Target, a bacterial D-mannonate epimerase: MAIADGGELIVLAPGVDKFGEDANIDKLIRKYGYCGREKILTLVEENEDLRGNLSAAAHLIHGSSDGRFSITYCTRYLTEKEVRGACFDYIPYEEAIRMYDPEKLTDGYNTLENGERIYYISNPALGLWADRARF

Starting design, a 93-residue minibinder: PELLESETLSRAGITFTREVYRDDDGNIVVEFTVTAPGFESEVEQTYEVDDDDDDEEELLLLPGYVPPAAIAFYYEQLFPNASLIIKPPKRRR

The predicted pose of the binder on its target:
Amino acid sequence: MAIADGGELIVLAPGVDKFGEDANIDKLIRKYGYCGREKILTLVEENEDLRGNLSAAAHLIHGSSDGRFSITYCTRYLTEKEVRGACFDYIPYEEAIRMYDPEKLTDGYNTLENGERIYYISNPALGLWADRARF
Amino acid sequence: PELLESETLSRAGITFTREVYRDDDGNIVVEFTVTAPGFESEVEQTYEVDDDDDDEEELLLLPGYVPPAAIAFYYEQLFPNASLIIKPPKRRR
């Protein structure tokens, strides 16, 4: 059985200019990236800066997909180099919204003009999307 | 609550745990925990299961599947104005 979900998570993040509100966590995310939970555990073992900031290590672990699906950040203020340095794929925000226009999407399933079926979550904040989300 | 899936990875005194369980209301809960001496970080996400929904509900119950939205909740702590697009896997030959 193919266990890899093979799906994609696309994050439309026009206002995002950092990976963490804490500057020390942001710096460590940029340095190591969301490179997989087992690899991050090895990096904690080998690197004093990450071992000394377990909050940063936890962020990296919690945010890693481990190849189960791809993650693409679509940003205005984070550059391609910064996004790929965090181990995400990159699309500029203005390009992404031409493919996935938030003004035409509704929460839940959408069928795009090219026939592609996607699931849209306009606000993944807790509570509200739990009533509407399928994932 | 009924435990549906569990995974544990440990190295250098740090343990990562993922649990998927069904709560008493029939919802699927995914819980990620990182622990070490004197440290704990936990992320939890609850998914309502709709009996007339399609392939997402089937995927939520597969062993080893982590719904992309569980990880996206953690990203929401970093990006309060982010929106998500999920392309679920489709049948392939």

The site spans a helical face of the target (R37 to G63), a sheet region (E8 to L12 and E116 to I121) and the C-terminal tail (W129 to F135). The binder lays its first four strands across the helical face, rests its second helix between that face and the tail, and pairs its fifth strand with the target's sheet. All structures are modeled, and every statement about binding is a prediction drawn from them rather than a measurement.

## Variant 1: E56F+S83P

The model predicts that E56F+S83P strengthens the interface relative to the starting design. In the binder's first helix, E56 only grazes the target's tail, whereas F56 rests against target R134. P83, just before the fifth strand, keeps serine's backbone hydrogen bond to target L12 and its packing on L12, Y120 and S122, but gives up a hydrogen bond to S122. Aromatic packing on arginine, a stiffer loop or both may account for the gain. This variant becomes the working design.

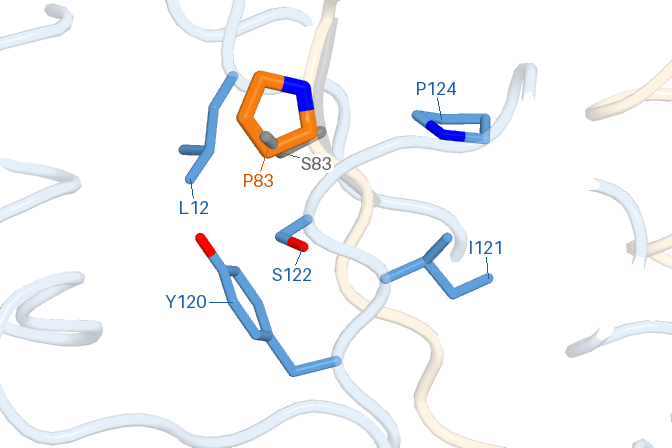
S83P beside target L12, Y120 and S122, with the old side chain gray, the new one orange and target residues blue. Only one of the repeated predictions is pictured each time, with dashes for its possible hydrogen bonds; the text goes by what most predictions agree on, which may be fewer bonds.

## Variant 2: Y74R+F79R

With Y74R+F79R, predicted binding is diminished. In the second helix, R74 still touches target H59 but loses tyrosine's hydrogen bond to it and the contact with H62. In the following loop, F79 lies against target V16, F19 and Y73, while R79 finds no stable partner. The pose shifts, and charged side chains appear poorly suited to these largely aromatic surfaces.

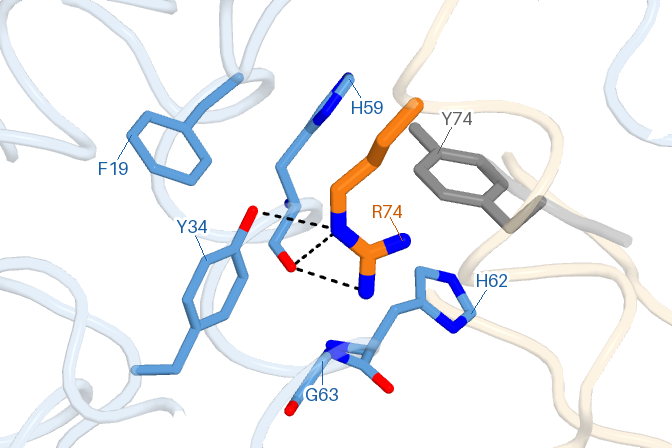
Y74R near target Y34, H59 and H62, with the old binder overlaid on the new pose.

## Variant 3: R11S+I85F

R11S+I85F is predicted to reduce affinity. On the first strand, S11 trades arginine's hydrogen bond with target T42 for bonds to L41 and E45. On the fifth, F85 meets the same target residues as isoleucine: I10, L12, Y100, I118 and Y120. The contacts do not clearly explain the decline.

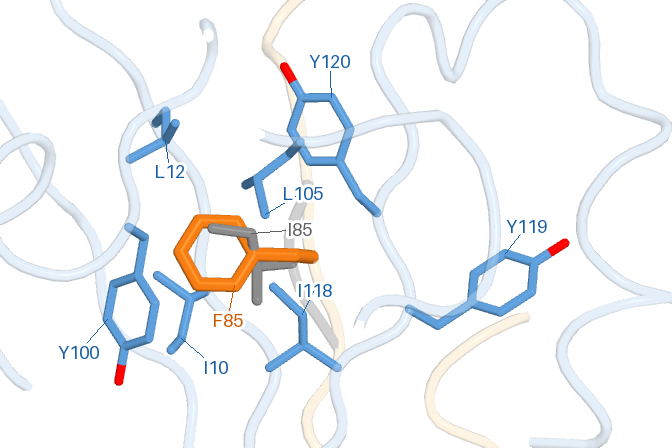
I85F among target I10, L12, Y100, I118 and Y120.

## Variant 4: R11L+F56E+K90R

In the model, R11L+F56E+K90R greatly weakens the interface. In the working design, R11 contacts target L41, T42 and E45, F56 lies on target R134, and loop residue K90 shares a backbone hydrogen bond with target D5. The variant cannot be placed reliably on the target, so there are no new contacts to interpret.

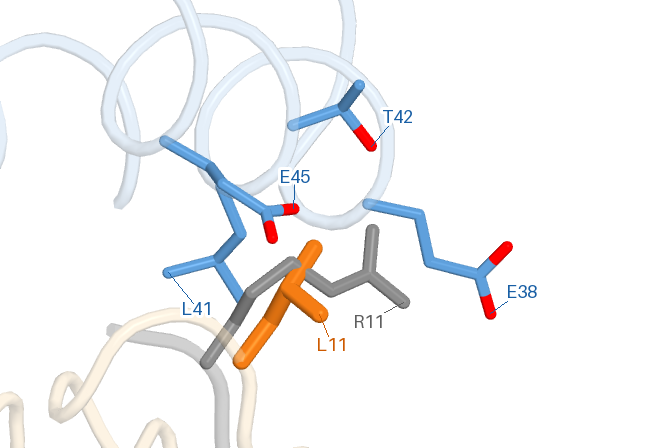
R11L with target E38, L41, T42 and E45.

## Variant 5: E48D+E76L

With E48D+E76L, predicted binding is about the same. Binder loop residue 48 bonds to target R134 through its backbone, which probably makes the shorter acid acceptable. In the second helix, L76 keeps glutamate's contact with target P124 but not A125. Neither substitution is carried forward.

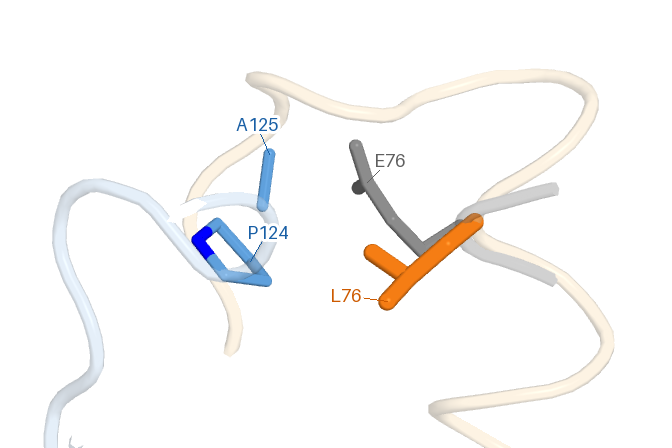
E76L beside target P124 and A125.

## Variant 6: Y47F+F56E+Y65M

Y47F+F56E+Y65M is computed to be an affinity-reducing change. Lacking the hydroxyl, fourth-strand F47 loses the hydrogen bond to the backbone of target F135 and lies against L128, W129 and A130 in a shifted pose. E56 gives up the packing on target R134, and binder D53 loses its salt bridge to that residue. Loop position 65 is marginal with either side chain, so a disturbed hold on the tail is the likelier cause.

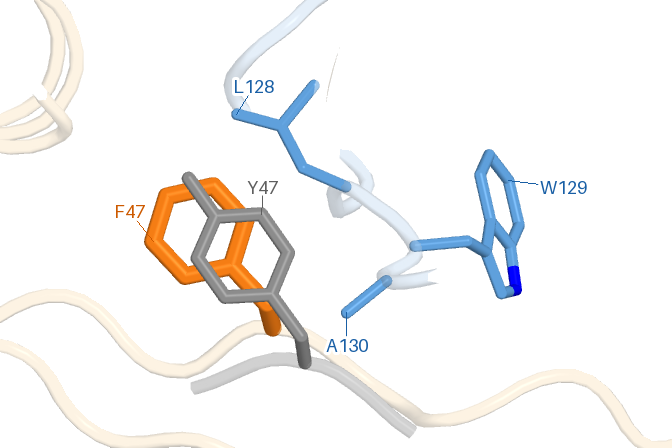
Y47F near target L128, W129 and A130, with the old binder overlaid on the new pose.

## Variant 7: S41F+D53Q+P88L

The model indicates that S41F+D53Q+P88L weakens the interface severely. Fourth-strand F41 touches target H62 without serine's hydrogen bonds, and the neutral loop residue Q53 loses the salt bridge to target R134. Just past the fifth strand, L88 exchanges proline's contact with target F135 for Y109, R117 and I118. The new contacts apparently fail to offset the losses at H62 and the tail.

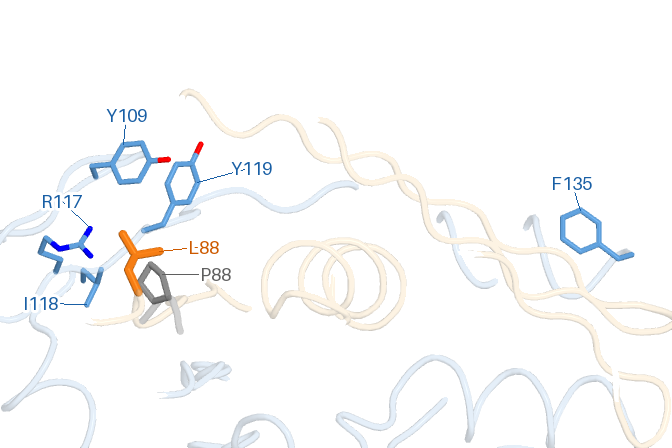
P88L with target Y109, R117, I118 and F135.

## Variant 8: L9N+T33K

With L9N+T33K, modeled binding is diminished. Binder L9, on the first strand, lies against target E38 and L41, whereas N9 makes no lasting contact. Third-strand T33 only brushes target H62, and K33 engages nothing steadily. Neighboring contacts also rearrange, and reduced nonpolar cover of target L41 is a plausible cause.

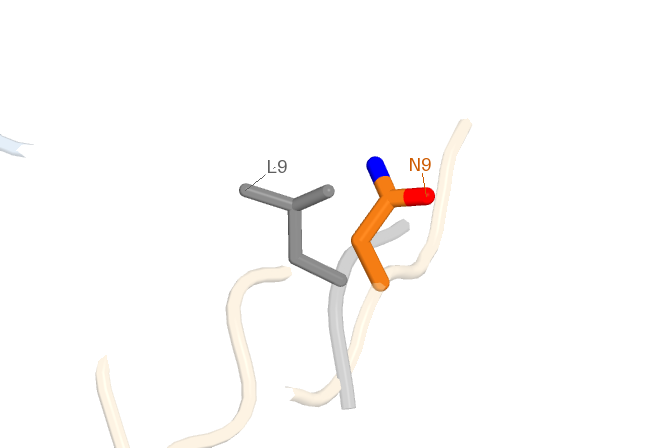
L9N with the old binder overlaid on the new pose and no target residue near enough to draw.

## Variant 9: V66I+F73H

V66I+F73H is predicted to enhance affinity. In the loop before the second helix, the larger I66 turns valine's glancing contacts into packing on target R37, S65 and D66. Within that helix, H73 reaches target W129, where F73 has no stable partner. Binder Q45 and Y74 also gain hydrogen bonds to target A130 and Y34, respectively, although binder L78 leaves target H59. Either substitution could be responsible, and both enter the working design.

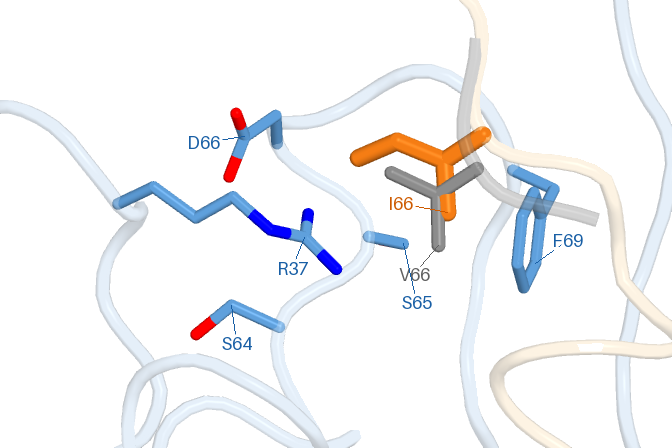
V66I beside target R37, S65, D66 and F69.

## Variant 10: F56E+I66V

According to the model, F56E+I66V weakens the interface sharply. Both positions return to their starting residues: E56 loses the ring's contacts with target R134 and F135, and V66 merely skims target F69 and L128. The pose shifts, and binder Q45 and Y47 lose their hydrogen bonds to the tail. Nonpolar bulk at one or both positions seems to support the surrounding interface.

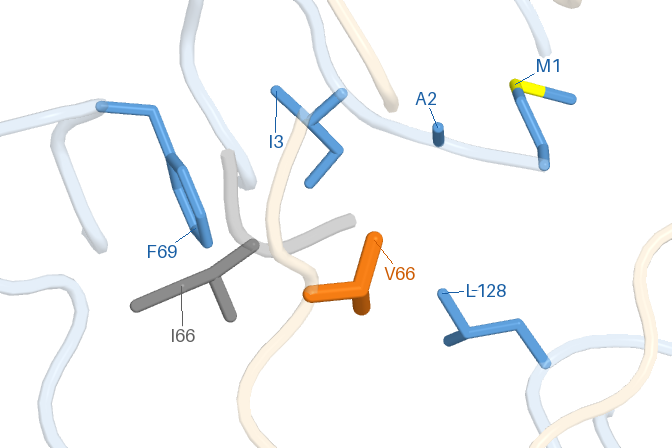
I66V near target F69 and L128, with the old binder overlaid on the new pose.

## Variant 11: E42T+I71V+Y75F

With E42T+I71V+Y75F, predicted binding is enhanced. In the second helix, F75 loses tyrosine's hydrogen bond to target G63 but stays in the pocket of target L9, V11, I71, Y73 and F88. This mostly nonpolar setting may prefer a ring without a hydroxyl. Binder V71 retains contacts with target L9, G63 and F69, and fourth-strand position 42 remains peripheral. Binder Q45 and E48 also gain contacts with the tail. The contributions cannot be separated, and all three substitutions join the working design.

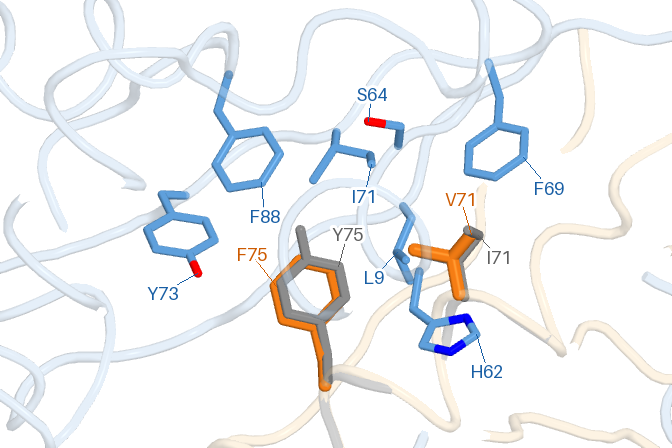
Y75F and I71V among target L9, F69, I71, Y73 and F88.

## Variant 12: R11L+F32Q

R11L+F32Q is expected to reduce affinity. Binder L11 lies against target L41, T42 and E45 but cannot replace arginine's salt bridge to E38. On the third strand, Q32 hardly reaches target R37, against which F32 rests. Either loss could loosen the hold on the helical face.

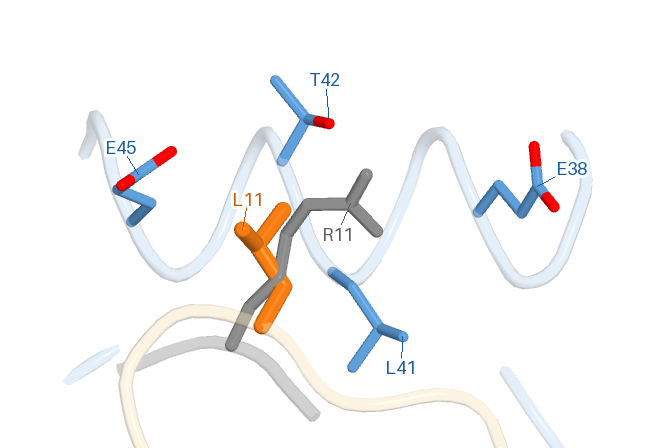
R11L beside target E38, L41, T42 and E45.

## Variant 13: F32Q+Y74F

The model predicts that F32Q+Y74F weakens the interface. Q32 again gives up the packing on target R37. F74 stays against target H59, H62 and G63 but loses the hydrogen bonds to Y34 and H59. These polar partners suggest a role for the hydroxyl, although its effect is not isolated.

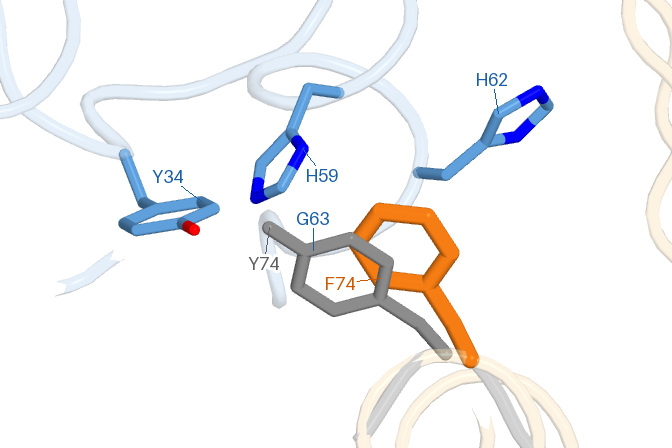
Y74F beside target Y34, H59, H62 and G63.

## Variant 14: L9E+F32Q

With L9E+F32Q, computed binding is diminished. Binder E9 keeps contact with target L41 and forms a salt bridge to R37, but it also brings a negative charge close to target E38. Q32 loses target R37, and binder Q45 and E48 lose hydrogen bonds to the tail. Repulsion and lost contacts may outweigh the new ion pair.

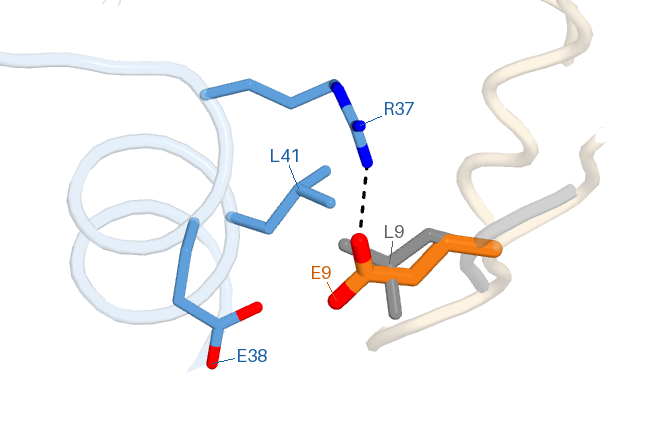
L9E beside target R37, E38 and L41.

## Variant 15: L9E+F16I+Y74F

L9E+F16I+Y74F is predicted to reduce affinity greatly. E9 loses leucine's packing and sits near the like charge of target E38. On the second strand, I16 keeps target I61 but contacts L41 in place of R37. F74 again lacks the hydrogen bonds to target Y34 and H59. Several losses probably add up.

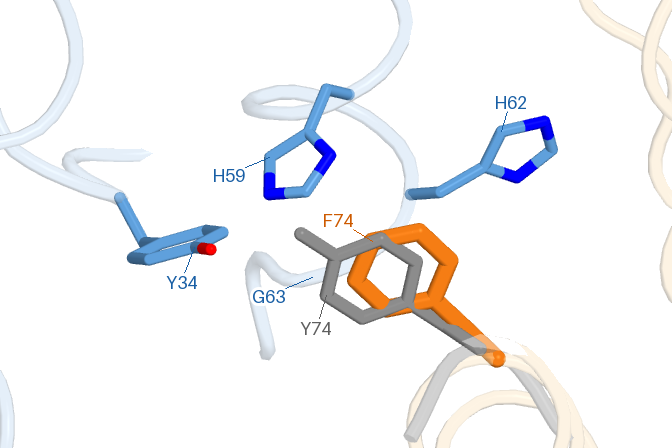
Y74F with target Y34, H59 and H62.

## Variant 16: L9E+I14L+Y74F

In the model, L9E+I14L+Y74F leaves the interface much weaker. E9 pairs with target R37 but no longer covers L41, and F74 forfeits the same hydrogen bonds as before. Second-strand I14 spans target L41, V44 and L54, whereas L14 reaches only L54. Side-chain shape may therefore matter here even at equal size. The working design is unchanged.

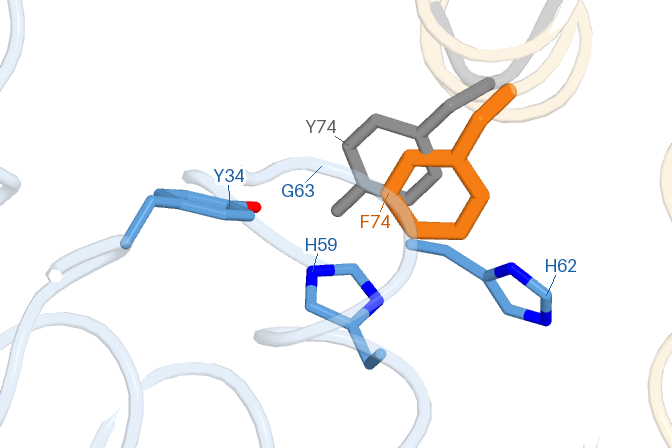
Y74F near target Y34, H59, H62 and G63.

## Final design and target preferences

The best design is variant 11, which carries E42T+E56F+V66I+I71V+F73H+Y75F+S83P. It is predicted to bind far better than the starting design, and its interface is modeled with confidence.

Final sequence: PELLESETLSRAGITFTREVYRDDDGNIVVEFTVTAPGFESTVEQTYEVDDDDDDFEELLLLPGYIPPAAVAHYFEQLFPNAPLIIKPPKRRR

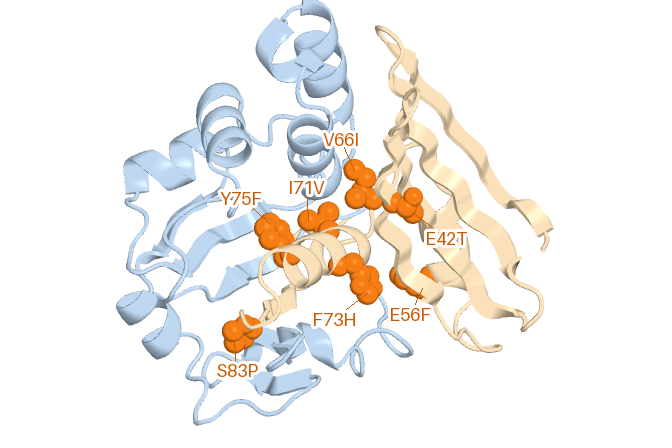
The final complex, with the target pale blue, the binder pale orange and side chains that differ from the start as orange spheres.

Because every variant combines substitutions, preferences at single positions are inferences. On the helical face, the predictions favor nonpolar binder residues L9, I14, F16 and F32 over target R37, L41, L54 and I61. They also favor polar groups with matching partners: R11 for target E38, S41 for target H62, and Y74 for target Y34 and H59.

At the center, the favored binder residues are the aliphatic I66 and V71, with aromatic F75 and F79 on the hydrophobic surface around target Y73. Binder P83 to K87 pair with the target's sheet through the backbone, with L84, I85 and I86 adding nonpolar packing. At the tail, the predictions favor the binder rings F56 and H73, the hydroxyl of Y47 and the acid D53.

They disfavor variants with glutamate at binder position 56, polar residues at 9 or 32, arginine at 74 and 79, or replacements for R11. They also disfavor variants lacking the hydroxyl of Y47 or Y74, whereas the nonpolar pocket around position 75 accepts its removal.